The surface that this binder covers is built mostly from helices, with a few loop residues at its edges. It mixes aliphatic and aromatic side chains with threonines and several arginines, and it belongs to a bacterial antitoxin Xre-like helix-turn-helix domain-containing protein.

Target sequence: MFGQSIGIQAGKLEDLIVTLKKGLPVSSLNKLCKHMGVPESRLATTVNIAQRTLTRRKLEGRFRPDESERVLRIARLFERAVAVMGSEQSAQQWFQSTGQRPWKENTSGVRRHGTWRSGS

The starting minibinder, 63 residues long: SRRALRQFLRELKELYDAVAAEYREDEKHAGPGNLSPSQERQYASQFSWLERLIASVEARLAQ

Predicted structure:
């Protein structure tokens, strides 16, 4: 079931579109932080929401649609990891063990060579 | 379960490709090398994280 980490039910694209057009409640970010076991500041940075913007969104009550899309992207990834690992705790440990430190290679590496391709 | 891991791997690779496409579109609009430092850091962080997750899943599948 998608959306549990941010407190919504989201089955497929049409549900996501409606939610994104309204904008996620700011509480969605807090709920995702608790599920993932990460500080709010780190998650906000990951989804490119400056701290001053976050403070303003908390007064307004909702994220903008573009901000909401980025939060949903991370939530979907975490929820899939929970399904694979069997529990939130195991998924949290996986993210902490594999993504805890920033990779130090330069940004010119954004063009990746490797075995990865779009899946069918 | 290996089936679940293979599905997760496919989704991670699909997400990687989507992020790469977004980066390429942003770079096209801004001109090569003209993305803001904040955008570059955001994309670099996402690519680095996804690469490590993909490698972790592949390692589990190799067991």
């Amino acid at each position: 079931m998608f959306g549990q980490s941010i407190g919504i039910q989201a089955g497929k694209l049409e549900d996501l579109i409606v939610t994104l057009k309204k904008g996620l409640p700011v509480s969605s970010l807090n709920k995702l932080c608790k599920h993932m076991g990460v500080p709010e500041s780190r998650l906000a940075t990951t989804v490119n929401i400056a701290q001053r913007t976050l403070t303003r969104r908390k007064l307004e009550g909702r994220f903008r649609p573009d901000e909401s899309e980025r939060v949903l992207r991370i939530a979907r990834l975490f929820e899939r990891a929970v399904a694979v690992m069997g529990s939130e705790q195991s998924a949290q440990q996986w993210f902490q063990s594999t993504g805890q430190r920033p990779w130090k290679e330069n940004t010119s590496g954004v063009r990746r060579h490797g075995t990865w391709r779009s899946g069918s | 379960s290996r089936r679940a891991l293979r599905q997760f791997l496919r989704e991670l690779k699909e997400l990687y490709d989507a992020v790469a496409a977004e980066y390429r579109e942003d770079e096209k609009h801004a001109g090569p090398g003209n993305l803001s430092p904040s955008q570059e850091r955001q994309y670099a962080s996402q690519f680095s994280w996804l690469e490590r997750l993909i490698a972790s899943v592949e390692a589990r599948l190799a067991q």

Every structure described here, and every gain, loss or lack of change, is a computational estimate and not a measurement. Each design is made from the best one so far, called the template, and is compared with it. The first template is the starting sequence, whose two helices cannot be placed on the target with confidence.

Glu11→Asp, in binder helix 1, ranks about level with the template. The side chain keeps its negative charge and loses one methylene group. Neither version has a reliable placement, so no contacts can be assigned, and Glu11 stays.

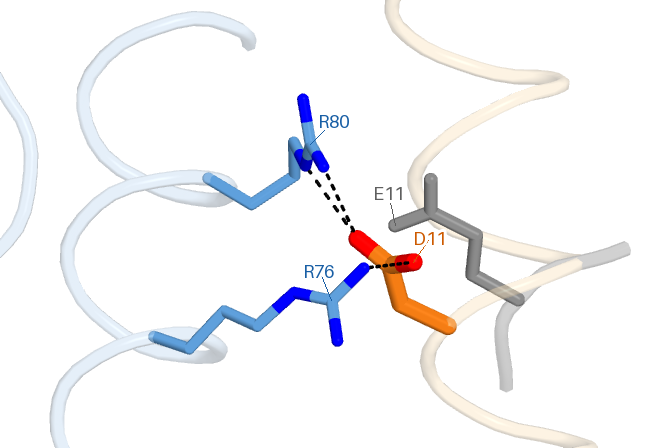
Glu11→Asp near target Arg76 and Arg80, with the old side chain in gray, the new one in orange and target residues in blue. In every panel, a dashed line is a polar contact in that particular model; some don't hold up in repeat predictions, and the text doesn't count them.

Gln46→Trp/Leu53→Glu, both in helix 2, ranks lower and is set aside. One substitution replaces an amide with a bulky aromatic ring, and the other puts a charge where a hydrophobic side chain was. The binding mode remains uncertain, so contacts cannot explain the decline.

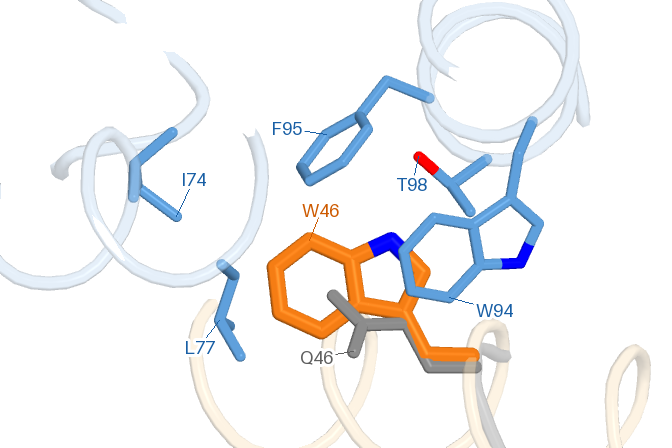
Gln46→Trp with target Ile74, Leu77, Trp94, Phe95 and Thr98, the old binder superimposed on the new pose.

With Tyr16→Met in helix 1, predicted affinity is essentially unchanged. A flexible thioether replaces the phenol ring, but the binder still has no dependable position on the target. The starting sequence remains the template.

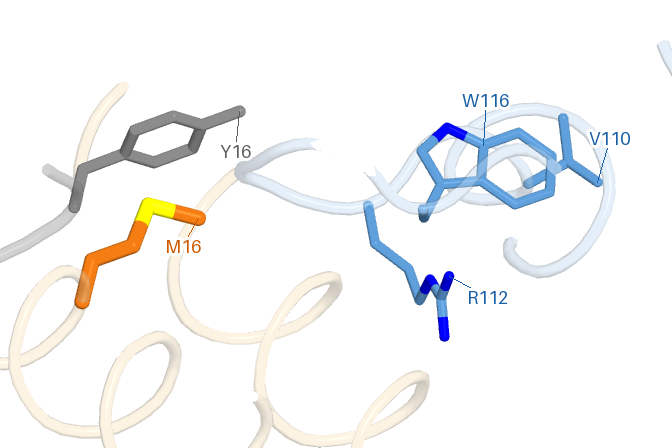
Tyr16→Met beside target Val110, Arg112 and Trp116.

Leu12→Arg/Glu40→Phe changes one residue in each helix, and predicted affinity falls. Position 12 gains a charge while position 40 trades its charge for an aromatic ring. Without a trustworthy pose, the loss cannot be traced to either, and both are dropped.

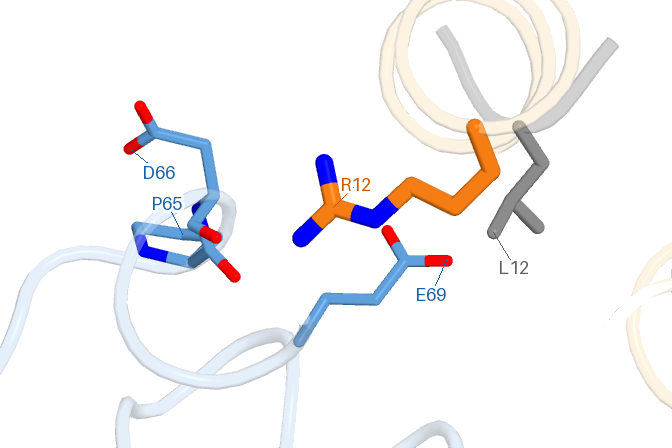
Leu12→Arg with target Pro65, Asp66 and Glu69, the old binder overlaid on the new pose.

Leu15→Ala/Ser38→Asp ranks far higher. The binder now takes a defined position, with Ala15 of helix 1 resting against target Arg73 and Leu77. Asp38, early in helix 2, has no lasting contact with the target. A small methyl group may let helix 1 approach where leucine would obstruct it, and an aspartate near a helix's amino terminus can stabilize that helix. Both explanations are inferences, since the substitutions arrive together. This design becomes the template.

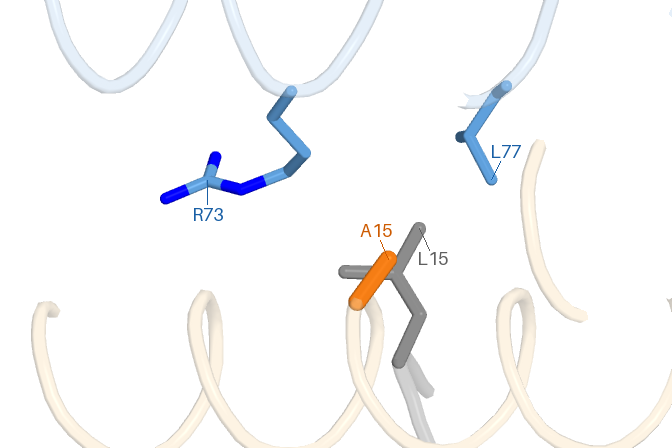
Leu15→Ala with target Arg73 and Leu77.

Leu50→His, in helix 2, improves the modelled interface. Leucine only grazes target Leu77, whereas histidine lightly touches both Ile74 and Leu77. On the other helix, binder Ala18 comes to lie against target Arg73. Because the contacts at position 50 are so light, the benefit may come from a small adjustment in how the helices sit. His50 is carried forward.

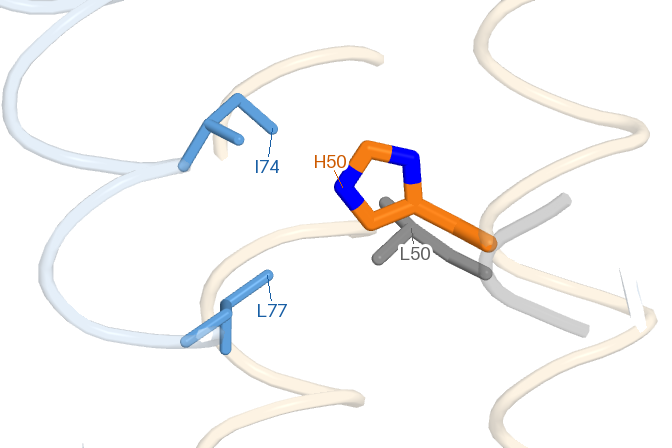
Leu50→His next to target Ile74 and Leu77.

For Tyr16→Val/Ile54→Val, one substitution in each helix, predicted affinity falls. In the template, both residues lean on target Trp116. Neither valine holds that contact, and binder Lys13 loses it too. New packing of binder Phe47 on Trp116 and binder Arg60 on target Trp94 apparently does not compensate. Valine's shorter reach and modest helix propensity could both contribute, and the template is retained.

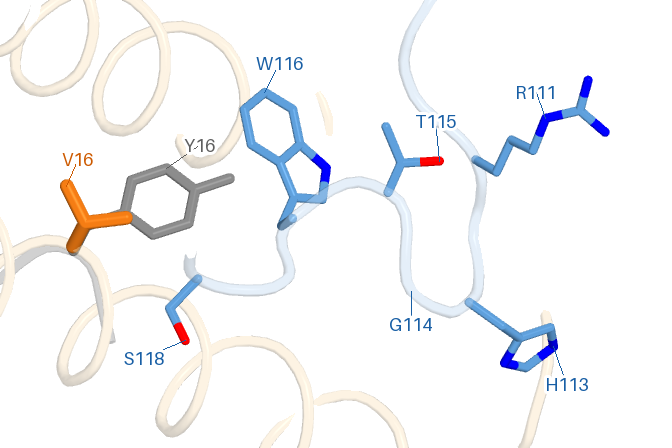
Tyr16→Val with target Trp116 and nearby Arg111, His113 and Thr115.

Trp49→Tyr, in helix 2, leaves the ranking about where it was. Tryptophan lies against target Thr46, Ile74 and Phe95, and tyrosine keeps Thr46 and Phe95 while giving up Ile74. The smaller aromatic ring seems sufficient for this largely nonpolar patch, but it brings no advantage, so Trp49 stays.

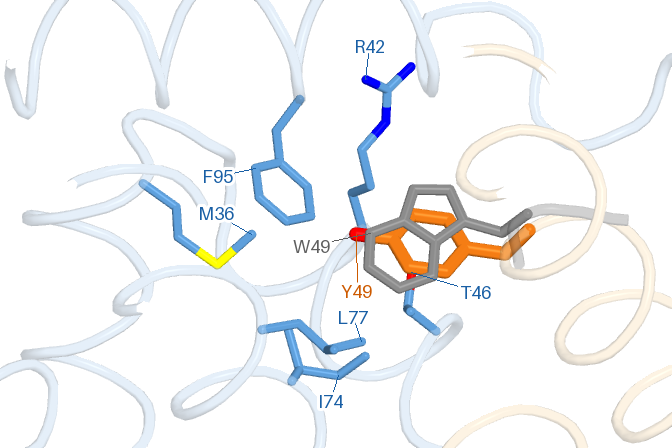
Trp49→Tyr among target residues including Thr46, Ile74, Leu77 and Phe95.

With Glu11→Gly, the modelled interface deteriorates sharply. Glu11 of helix 1 lies along target Arg80 and forms a salt bridge with it, while glycine merely brushes Leu77 and Arg80. Binder Phe8 also loses target Val84, although binder Gln46 gains contact with target Asn48. The likely costs are the missing charge pair and the flexibility that glycine brings to a helix. The substitution is discarded.

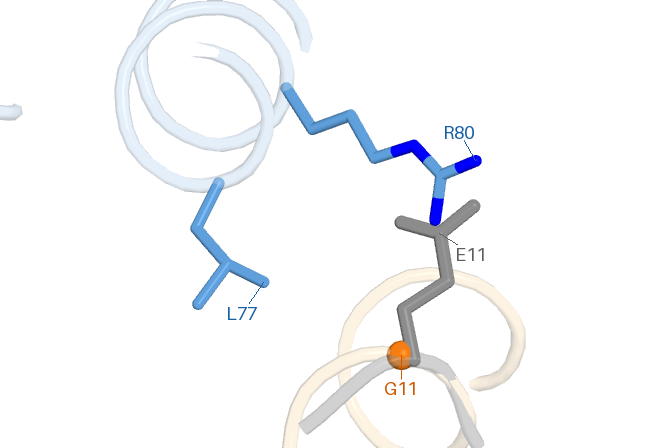
Glu11→Gly beside target Leu77 and Arg80.

Arg60→Met, near the end of helix 2, raises predicted affinity. Arginine rests on target Met85, and methionine keeps that contact while also reaching Trp94. An uncharged, flexible side chain plausibly suits these hydrophobic partners better than a guanidinium group, which is costly to remove from water. Met60 joins the template.

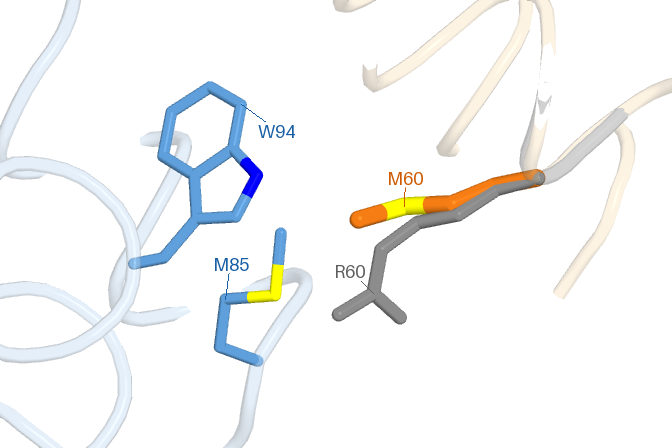
Arg60→Met with target Met85 and Trp94, the old binder superimposed on the new pose.

Leu5→Asp/Phe47→Val ranks far lower. Leu5 of helix 1 covers target Val84, a contact that aspartate does not keep. In helix 2, Phe47 skims target His113, whereas Val47 sits against Trp103.

The whole binder also moves. Its Tyr23, Glu40 and Arg52 pick up target Trp103, Lys104 and Trp94, respectively, but its Phe8 leaves target Ala81 and Trp94, and its Glu11 no longer lies along Arg80. A charge beside a hydrophobic patch may dislodge helix 1, though the effect of Val47 cannot be separated out. Neither substitution is kept.

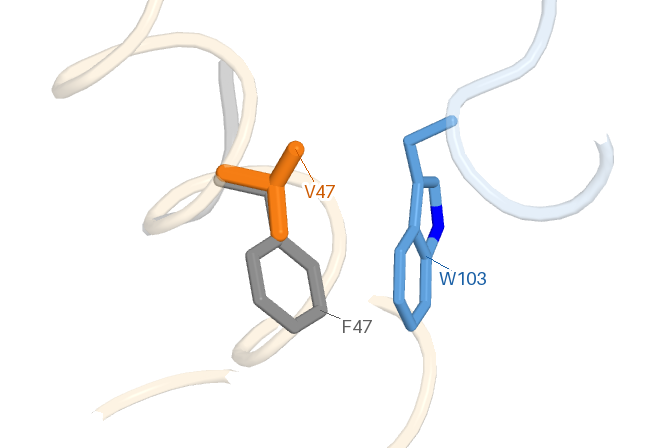
Phe47→Val with target Trp103, the old binder overlaid on the new pose.

Val19→Asn/Tyr43→His lowers predicted affinity. In helix 1, a glancing contact between Val19 and target Arg73 becomes a hydrogen bond from Asn19. In helix 2, position 43 just reaches target Asn48 with either side chain. These contacts do not explain the loss, although asparagine's poor helix propensity might contribute. An added hydrogen bond does not guarantee a better design, and the template stands.

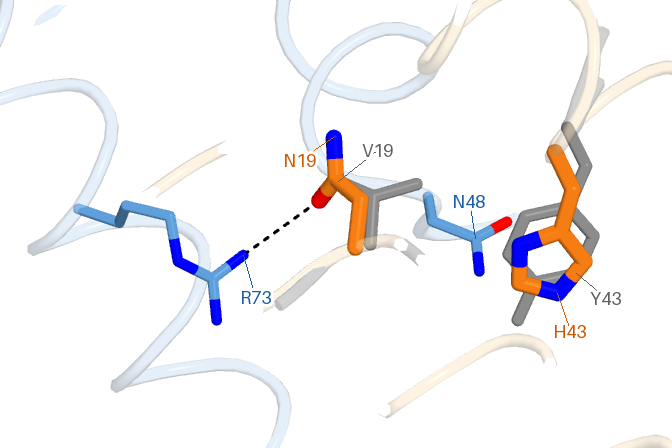
Val19→Asn/Tyr43→His with target Arg73 and Asn48.

Tyr43→Met makes no appreciable difference to the ranking. Like tyrosine, methionine makes only marginal contact with target Asn48, which suggests that this template does not depend on an aromatic ring here. Tyr43 is retained.

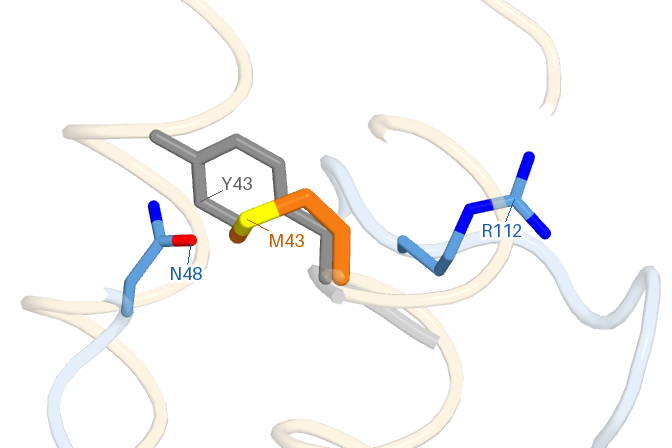
Tyr43→Met near target Asn48 and Arg112, the old binder superimposed on the new pose.

After Tyr23→Phe/Glu40→Asp, predicted affinity holds steady. Position 23, in helix 1, has no persistent target contact with or without its hydroxyl group. Glu40 of helix 2 forms a salt bridge with target Arg111 that the shorter aspartate loses. That pair seems to contribute little, as is common for salt bridges exposed to water. The template is unchanged.

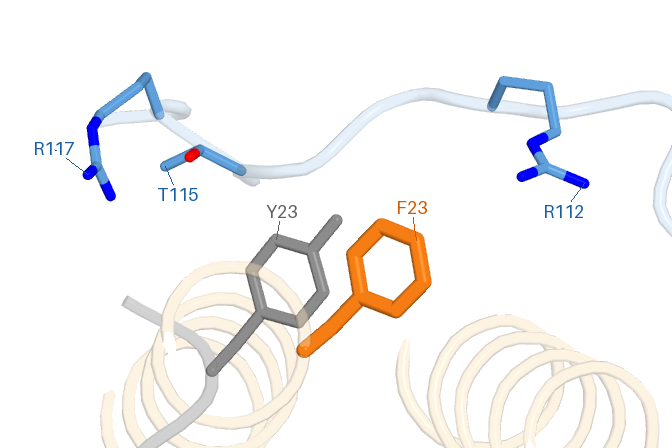
Tyr23→Phe with target Arg112, Thr115 and Arg117.

With Glu22→Pro/Glu51→Asp, the modelled interface deteriorates. Glu22 of helix 1 rests against target Arg70 and pairs its charge with Arg73. Proline does neither, and the binder shifts. Position 51, in helix 2, has no stable target contact in either form. Proline is the likelier cause, since it removes the charge and disrupts helical hydrogen bonding, but it is not tested alone. Both substitutions are left behind.

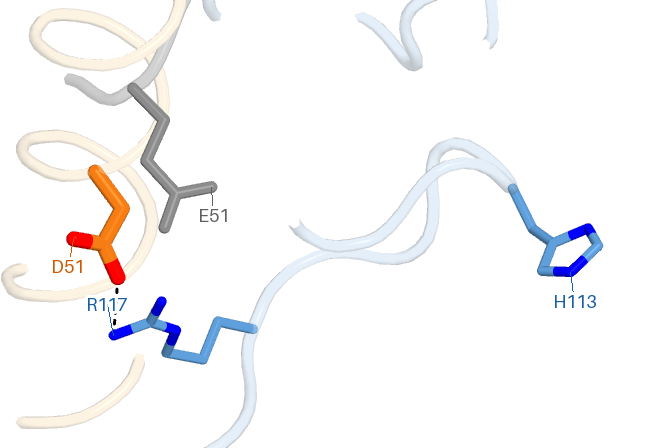
Glu51→Asp with target His113 and Arg117.

Glu27→Tyr/Leu53→Ile brings a large fall in predicted affinity. Position 27, late in helix 1, does not engage the target before or after. Ile53 in helix 2 meets the same target residues as leucine: Trp94, Phe95 and Thr98. The contacts therefore leave the result unexplained. Isoleucine's branch near the backbone could fit the aromatic patch poorly, or replacing Glu27 could disturb the binder itself. The template keeps both original residues.

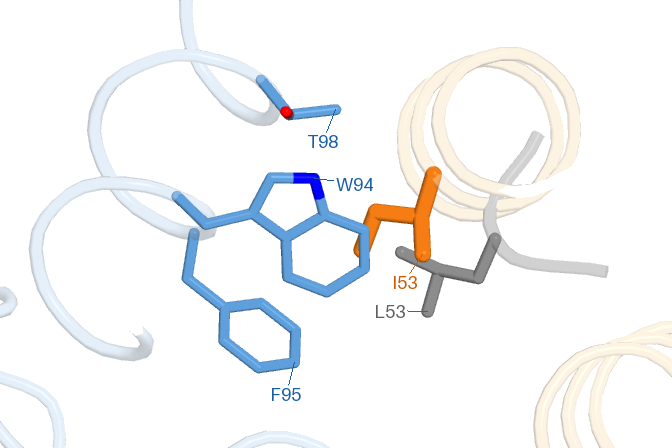
Leu53→Ile against target Trp94, Phe95 and Thr98.

Glu11→Asp/Gln42→Arg ranks higher. In helix 1, Asp11 preserves the salt bridges that Glu11 makes with target Arg76 and Arg80 in this template, though it loses the packing along Arg80. In helix 2, Gln42 lies against target Thr45 and Asn48 and hydrogen bonds to the Thr45 backbone. Arg42 keeps that packing, extends to Ala50 and hydrogen bonds to Asn48 instead. Arginine's longer reach is a plausible source of the gain, but Asp11 appears alone only in a binder with no settled pose, so its share is unknown. Both substitutions are kept.

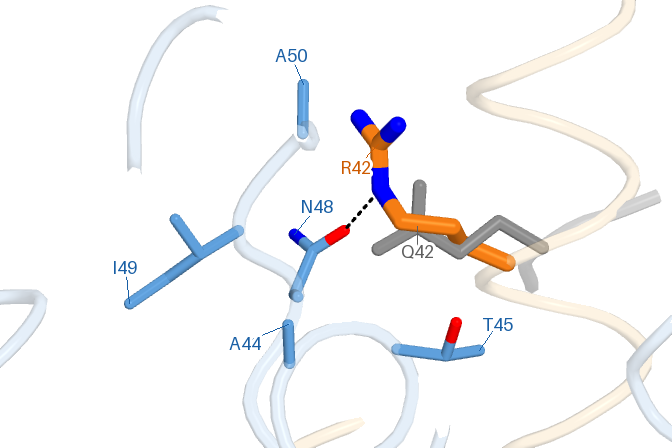
Gln42→Arg with target Ala44, Thr45, Asn48, Ile49 and Ala50.

This design is the best overall. It carries Glu11→Asp/Leu15→Ala/Ser38→Asp/Gln42→Arg/Leu50→His/Arg60→Met, ranks far above the start and has a confidently predicted interface.

Final sequence: SRRALRQFLRDLKEAYDAVAAEYREDEKHAGPGNLSPDQERRYASQFSWHERLIASVEAMLAQ

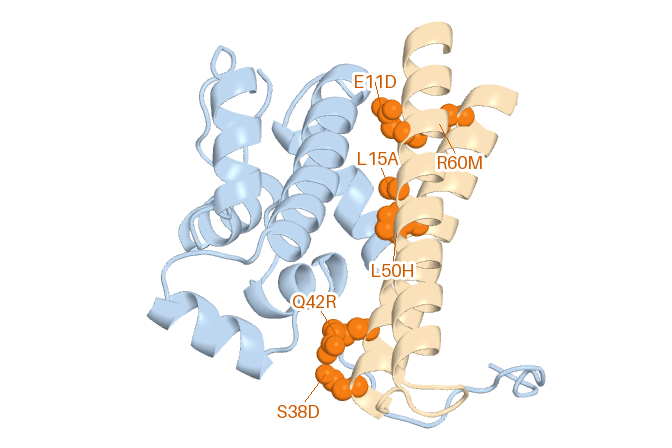
The whole final complex, with the target in pale blue, the binder in pale orange and the side chains that differ from the start as orange spheres.

Along helix 1, the predictions favor acidic residues facing the target's arginines, with small residues between them. Binder position 11 pairs with target Arg76 and Arg80 as either aspartate or glutamate, and binder Glu22 meets Arg70 and Arg73. Binder Ala15 and Ala18 fit close against Arg73. Larger hydrophobic residues come earlier in the helix: Leu12 covers target Leu77, and Phe8 sits among target Leu77, Arg80, Ala81, Val84 and Trp94.

Along helix 2, the predictions favor hydrophobic coverage around target Trp94 and Phe95. The binder supplies it with an aromatic residue at 49, leucine at 53, valine at 57 and methionine at 60, which also reaches target Met85. At the lightly contacting position 50, histidine is preferred to leucine. Near target Thr45 and Asn48, the favored design uses the polar side chains of Arg42, Tyr43 and Gln46, although position 43 also tolerates methionine.

The predictions argue most directly against glycine at binder position 11. Paired substitutions, where the cause is less certain, also caution against aspartate at 5, asparagine at 19, proline at 22, valines at 16 and 54, and replacing Leu53. Overall, they favor two intact helices that bring carboxylates to the target's helical arginines and nonpolar side chains to the hydrophobic surface beside them.